A nanobody against CysO-cysteine peptidase

The starting design is a nanobody that sits against a helix of CysO-cysteine peptidase and the loops beside it, making most of its contacts through CDR2. All structures and outcomes here are computed predictions, and none has been checked by experiment.

Target sequence: MLCIDKDKLSEIEKEARQSYPVECCGLLLGTNTSEKKVIEVRSIRNTNTERSHDRYEIEGREFIKADKEAARKGLQIIGIYHSHPDHPAIPSDFDTEHAWCGYSYLIAAVENGIKIEIRSWVFDDEKKVFQEEEINES

Starting nanobody: DVQLVESGGGLVQPGGSLRLSCVASGFTFSNYVMGWVRQAPGKGLEWVSEIARIGHTYYADSVKGRFAISRDNAKNTLYLQMNRLKPEDTAVYYCARGDYSDDTYEYAGQGTQVTVSS

Predicted structure:
Amino acid sequence: MLCIDKDKLSEIEKEARQSYPVECCGLLLGTNTSEKKVIEVRSIRNTNTERSHDRYEIEGREFIKADKEAARKGLQIIGIYHSHPDHPAIPSDFDTEHAWCGYSYLIAAVENGIKIEIRSWVFDDEKKVFQEEEINES
Amino acid sequence: DVQLVESGGGLVQPGGSLRLSCVASGFTFSNYVMGWVRQAPGKGLEWVSEIARIGHTYYADSVKGRFAISRDNAKNTLYLQMNRLKPEDTAVYYCARGDYSDDTYEYAGQGTQVTVSS
């Protein structure tokens, strides 16, 4: 289960609309005790220049930078978010090939630049598939 | 007492491979970003690679595609797999711990010598 405040979700929705028709992406920072709780949303520049309309890429230095900053605050990277311009909020084959086990993958589908659907997924490394994760919005 | 003990260096021909290890003690290894730095003869320290607490990696351009950093948090051990070694990779390699409070890195080991020569 992913716990996330309404204003954090609104930040992601706004970015997804503003980035349309290009995929946006970023990191979810927070705590992961009995459940994942998002404390901070960190937008990251999508560096996938070949397929920016249906793929994203985050450079390794952004993960390292974010992990150091998270550690300084007593937090950790608990997930990744990205948008799907005109595609369902379901992980693609590309997302599956690049999945980190245990991360929440928060996908914001943006239909025609306006209609937003957000779903969360966790990669099951044993079965090699994403499983849908419940979002608890506060 | 932070302790970092590097090993696995040696003399190798160009094109060869080495695997470095660093055994950590005196701190909770899994809570830190870890990395490798190196010092060539007569040069300053050069950053080589870093690895996040759960395994995201980043490399200097000079080693990208040839070196692979990894960690085993259960064994408190950091690794550097070095492939397709070049004479310019000759250096003392040091294990480094990321500092929570600033941009500097800490190290506590003696380093391990890597020499790439015919």
């Amino acid at each position: 289960m992913l716990c996330i405040d309404k204003d954090k979700l609104s930040e992601i929705e706004k970015e997804a609309r503003q980035s349309y028709p290009v995929e946006c992406c970023g990191l979810l920072l927070g705590t992961n005790t009995s459940e994942k709780k998002v404390i901070e949303v960190r937008s990251i520049r999508n560096t996938n220049t070949e397929r920016s309309h249906d793929r994203y890429e985050i450079e390794g230095r952004e993960f390292i930078k974010a992990d150091k900053e998270a550690a300084r605050k007593g937090l950790q990277i608990i997930g990744i978010y990205h948008s799907h311009p005109d595609h369902p909020a379901i992980p693609s084959d590309f997302d599956t090939e690049h999945a980190w086990c245990g991360y929440s993958y928060l996908i914001a589908a943006v239909e025609n630049g306006i209609k937003i659907e957000i779903r969360s997924w966790v990669f099951d490394d044993e079965k090699k598939v994403f499983q849908e994760e419940e979002i608890n919005e506060s | 007492d932070v302790q970092l003990v590097e090993s696995g260096g040696g003399l190798v021909q160009p094109g060869g491979s080495l695997r470095l290890s660093c055994v950590a003690s005196g701190f909770t290894f899994s809570n830190y970003v870890m990395g490798w730095v190196r010092q060539a003869p007569g040069k300053g320290l050069e950053w080589v690679s870093e690895i996040a607490r759960i395994g995201h990696t980043y490399y200097a351009d000079s080693v990208k595609g040839r070196f692979a950093i990894s960690r085993d948090n259960a064994k408190n051990t950091l690794y550097l797999q070095m492939n397709r070694l070049k004479p310019e990779d000759t250096a003392v390699y040091y294990c480094a711990r990321g500092d929570y409070s600033d941009d500097t890195y800490e190290y506590a080991g003696q380093g391990t010598q890597v020499t790439v020569s015919s």

Numbering runs sequentially along each chain and follows no antibody scheme. Along the target helix, the binder's Tyr58 rests on Gly60 and Arg61, its Glu50 touches Ile64 and forms a salt bridge with Lys68, and its Val33 and Ala52 meet Asp67. The binder's Arg53 pairs with that same aspartate, while its Tyr100 reaches Ala71 and Arg72. Beside the helix, the binder's Ile54 and His56 face a target loop carrying Trp100 and Tyr103.

The first variant, Ile54Phe in CDR2, gives a predicted loss against the starting design. Isoleucine lies against the target's Tyr103, whereas with phenylalanine the nanobody cannot be placed reliably. The larger, rigid ring may be hard to fit beside that tyrosine.

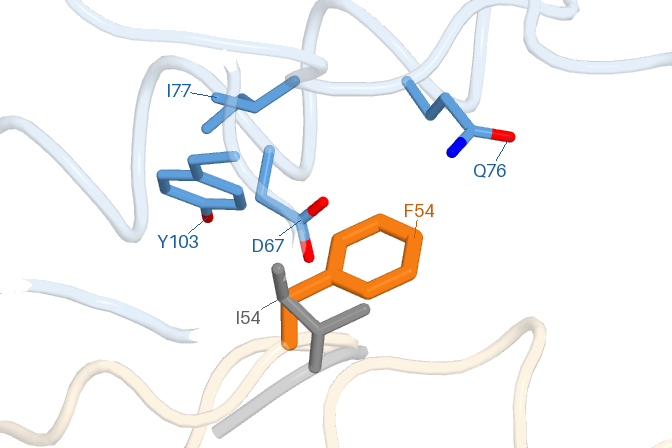
Ile54Phe is shown with the old side chain in gray, the new one in orange, and target residues including Asp67 and Tyr103 in blue. The close-ups each come from a single predicted structure, whose polar contacts are dashed; a bond that most other predictions lack is treated as absent in the text.

His56Val, further along CDR2, also brings a predicted loss. Histidine nestles among the target's Phe63, Trp100 and Tyr103 and hydrogen bonds to the last two. The variant's binding geometry is uncertain, but valine has neither a flat ring nor polar side-chain atoms, which probably matters in this aromatic pocket.

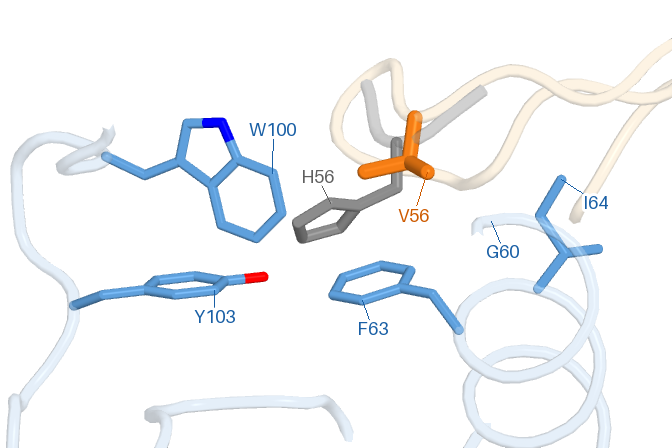
His56Val is shown with target residues including Phe63, Trp100 and Tyr103.

With Arg53Lys, the predicted loss is large. Arginine packs against the target's Asp67 and Ala71, forms a salt bridge with Asp67, and hydrogen bonds to the backbones of Asp67 and Leu75. Lysine yields no dependable complex. It keeps the charge, but its single amino group presumably cannot reach as many partners as the broad guanidinium group.

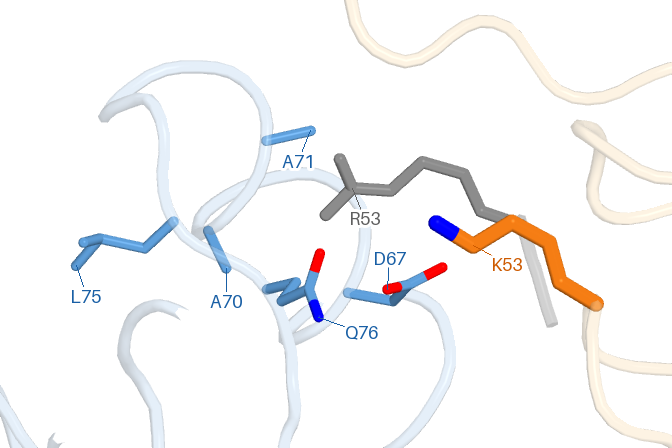
Arg53Lys appears beside the target's Asp67, Ala71 and Leu75.

His56Tyr results in a predicted loss. Tyrosine is aromatic and can hydrogen bond, yet no clear arrangement replaces histidine's fit against the target's Phe63, Trp100 and Tyr103. Its greater length may put the polar group beyond the useful position.

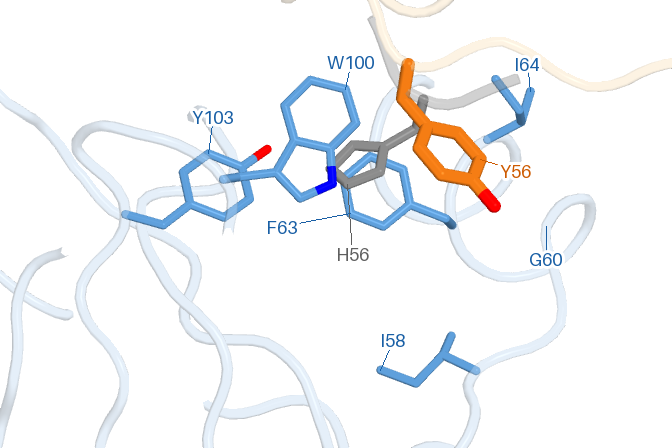
His56Tyr is drawn among the target's Phe63, Ile64, Trp100 and Tyr103.

In CDR3, Asp102Gly produces a predicted loss. The aspartate has no consistent contact with the target, and the variant's placement is unresolved, so contacts do not explain the result. Glycine might make the loop too flexible.

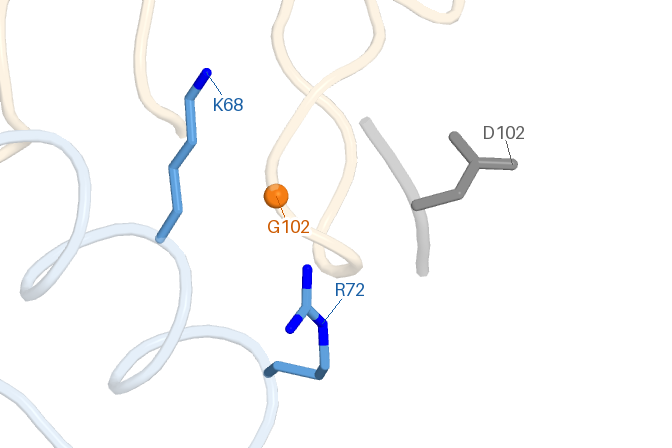
Asp102Gly is overlaid on the earlier design's pose, with the target's Lys68 and Arg72.

A predicted loss also follows Tyr58Phe, at the end of CDR2. Tyrosine rests on the target's Gly60 and Arg61, and removing just its hydroxyl leaves the docking in doubt. A wholly nonpolar side chain may be a poor neighbour for the charged arginine.

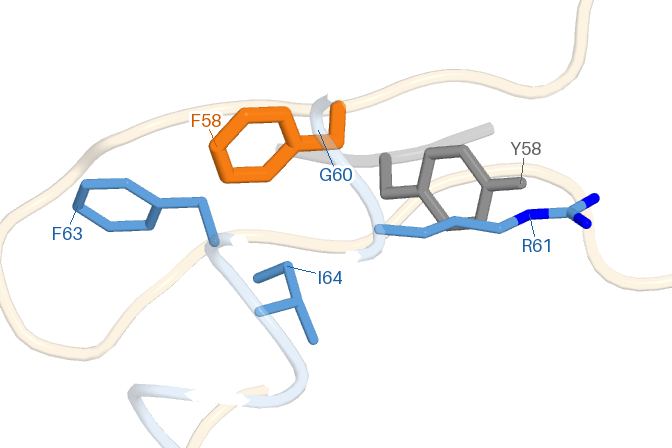
Tyr58Phe is shown near the target's Gly60, Arg61, Phe63 and Ile64.

Val33Ile, in CDR1, causes a large predicted loss. Valine fits against the target's Asp67 and Lys68, while the isoleucine variant finds no convincing position. Even one extra carbon may crowd these two residues, both of which form salt bridges with the binder. The starting design remains the best design so far.

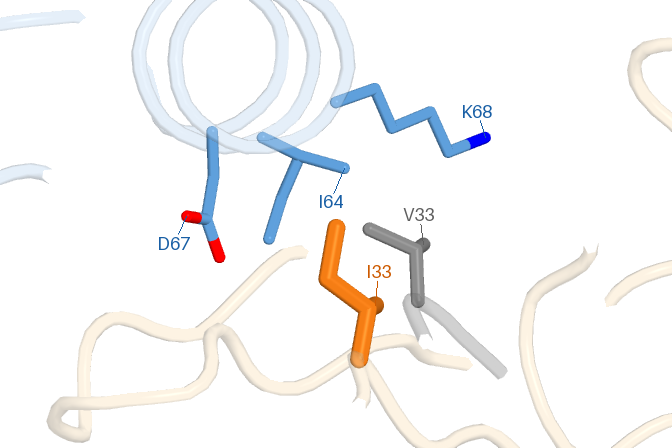
Val33Ile appears with the target's Ile64, Asp67 and Lys68.

Ile54Pro gives a predicted gain and is carried forward. Where isoleucine packs against the target's Tyr103, proline only grazes Asp67, Trp100 and Tyr103, so closer packing is an unlikely cause. Proline is compact and restricts the backbone, and it may hold CDR2 in a suitable shape without the bulk of phenylalanine.

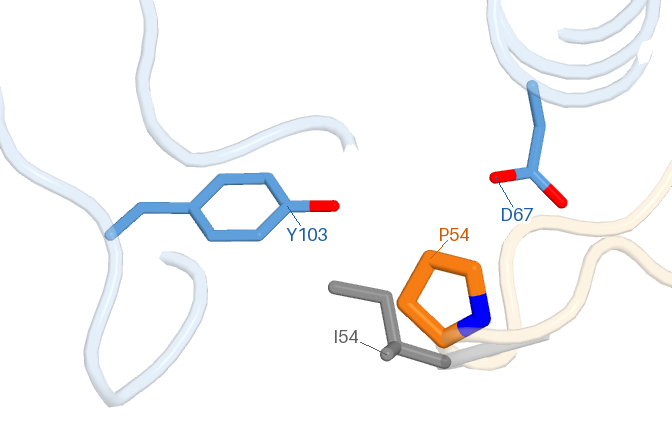
Ile54Pro is drawn with the target's Asp67 and Tyr103.

Against this new best design so far, Thr57Glu in CDR2 shows a large predicted loss. Threonine only brushes the target's Gly60, and the glutamate variant has no trustworthy placement, so the contacts say little. Replacing a short, branched residue with a long, charged one could unsettle the neighbouring binder residues.

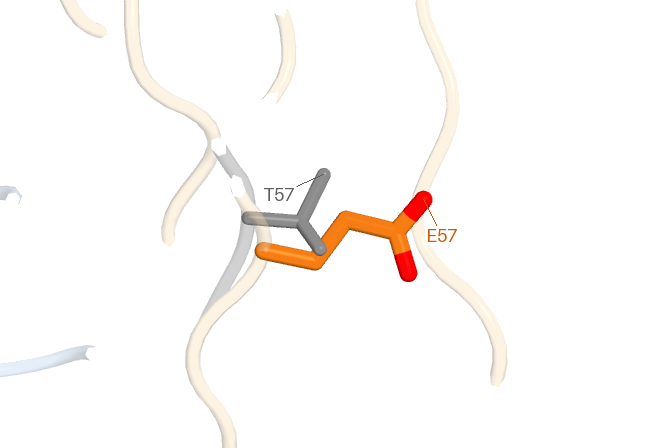
Thr57Glu is shown with no target residue near enough to draw.

Tyr58Asn leaves the prediction essentially unchanged and is not kept. Asparagine lies against the target's Gly60 and Arg61 just as tyrosine does. Taken with the phenylalanine result, this suggests that a polar group matters more here than an aromatic ring.

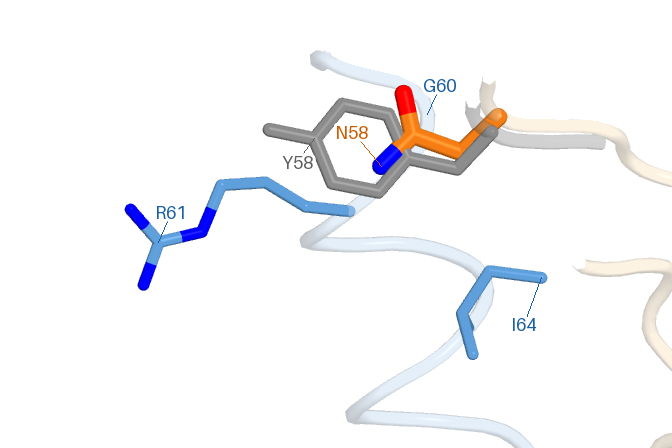
Tyr58Asn appears beside the target's Gly60, Arg61 and Ile64.

Gly55Met, in the middle of CDR2, leads to a large predicted loss. Glycine makes only glancing contact with the target's Trp100, and with methionine the complex is poorly defined. Glycine allows backbone angles that other residues resist, so the loop may need it in order to turn.

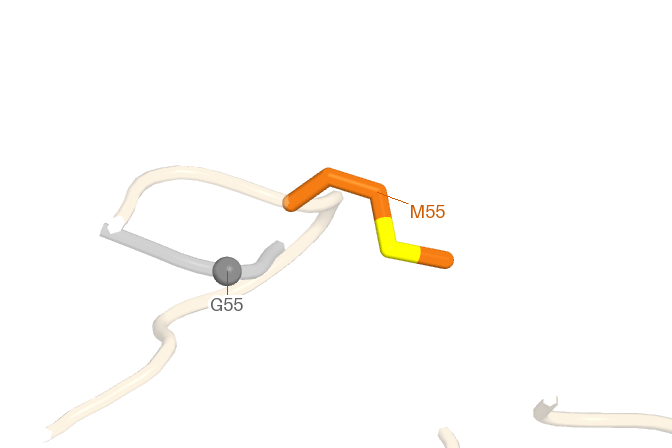
Gly55Met is shown without target residues, as none lies close enough.

For Arg53Ile, the outcome is a large predicted loss. Isoleucine cannot supply arginine's salt bridge to the target's Asp67 or its hydrogen bond to the Leu75 backbone, and no reliable binding mode emerges. Since lysine also fares badly, the site appears to need both the charge and the shape of arginine.

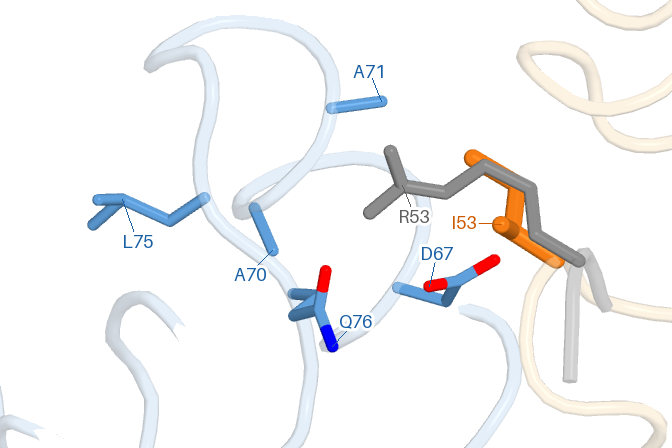
Arg53Ile is overlaid on the earlier design's pose, near the target's Asp67, Ala71 and Leu75.

His56Tyr, now made with Pro54 in place, registers a large predicted loss. In the best design so far, histidine still touches the target's Phe63, Trp100 and Tyr103, although it hydrogen bonds only to Tyr103. Tyrosine again leaves the nanobody's position unsettled, suggesting that the proline has made no room for a longer ring.

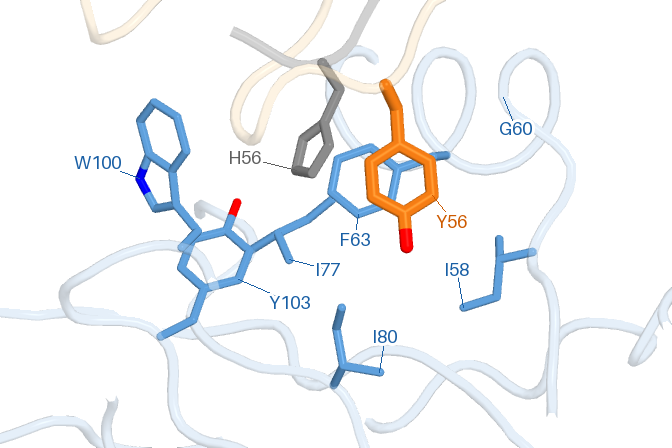
His56Tyr is drawn with target residues including Phe63, Ile77, Trp100 and Tyr103.

Gly98Thr, near the start of CDR3, delivers a large predicted gain and joins Pro54 in the best design so far. Glycine has no lasting contact with the target, whereas threonine packs against its Lys68. That lysine also gains packing from the binder's Tyr100 and a salt bridge from the binder's Asp103. Threonine plausibly fills a gap and steadies CDR3, bringing other loop residues to bear on the helix.

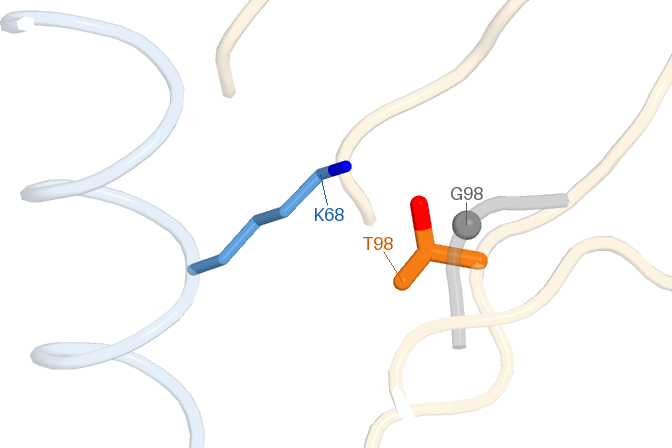
Gly98Thr is shown beside the target's Lys68.

Tyr58Asp adds a predicted gain and is kept. Like tyrosine, aspartate rests on the target's Gly60 and Arg61. Elsewhere, the binder's Val33 loses contact with the target's Asp67, and the binder's Asp103 gives up its salt bridge to Lys68, so the contacts alone do not account for the gain. Because the similarly sized asparagine makes no difference in an earlier background, attraction between the negative charge and Arg61 is a reasonable inference, though no salt bridge is modelled between them.

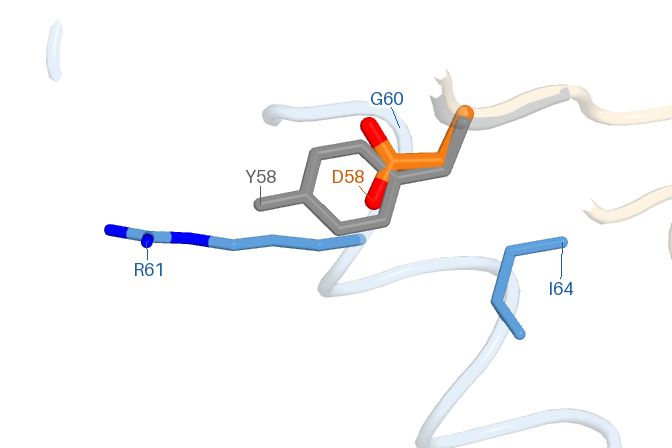
Tyr58Asp appears with the target's Gly60, Arg61 and Ile64.

The best design overall is Ile54Pro/Tyr58Asp/Gly98Thr, a large predicted gain over the start, with a confidently modelled interface.

Final nanobody: DVQLVESGGGLVQPGGSLRLSCVASGFTFSNYVMGWVRQAPGKGLEWVSEIARPGHTDYADSVKGRFAISRDNAKNTLYLQMNRLKPEDTAVYYCARTDYSDDTYEYAGQGTQVTVSS

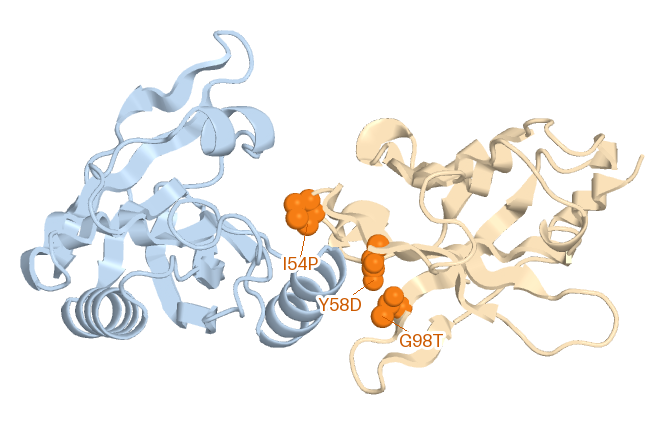
The whole final complex is shown with the target in pale blue, the binder in pale orange, and the side chains that differ from the start as orange spheres.

For this target, the predictions favor a binder that complements the charged face of the helix and the aromatic pocket next to it. Arginine at binder position 53 serves the target's Asp67, Ala71 and Leu75 backbone, and histidine at 56 fits among its Phe63, Trp100 and Tyr103. The target's Lys68 is met by glutamate at 50, valine at 33 and threonine at 98. Its Arg72 is engaged by the binder's Tyr100 and, in the final design, by a salt bridge from Asp103. Opposite the target's Arg61, position 58 prefers a polar side chain, with aspartate the best of those tried.

The predictions also favor residues that seem to shape the binder's loops while making little or no contact: Pro54, Gly55, Thr57 and Asp102. They argue against extra bulk at 33, 54 and 55, glutamate at 57, phenylalanine at 58 and glycine at 102, and against replacing Arg53 or His56, even with a side chain that looks chemically similar.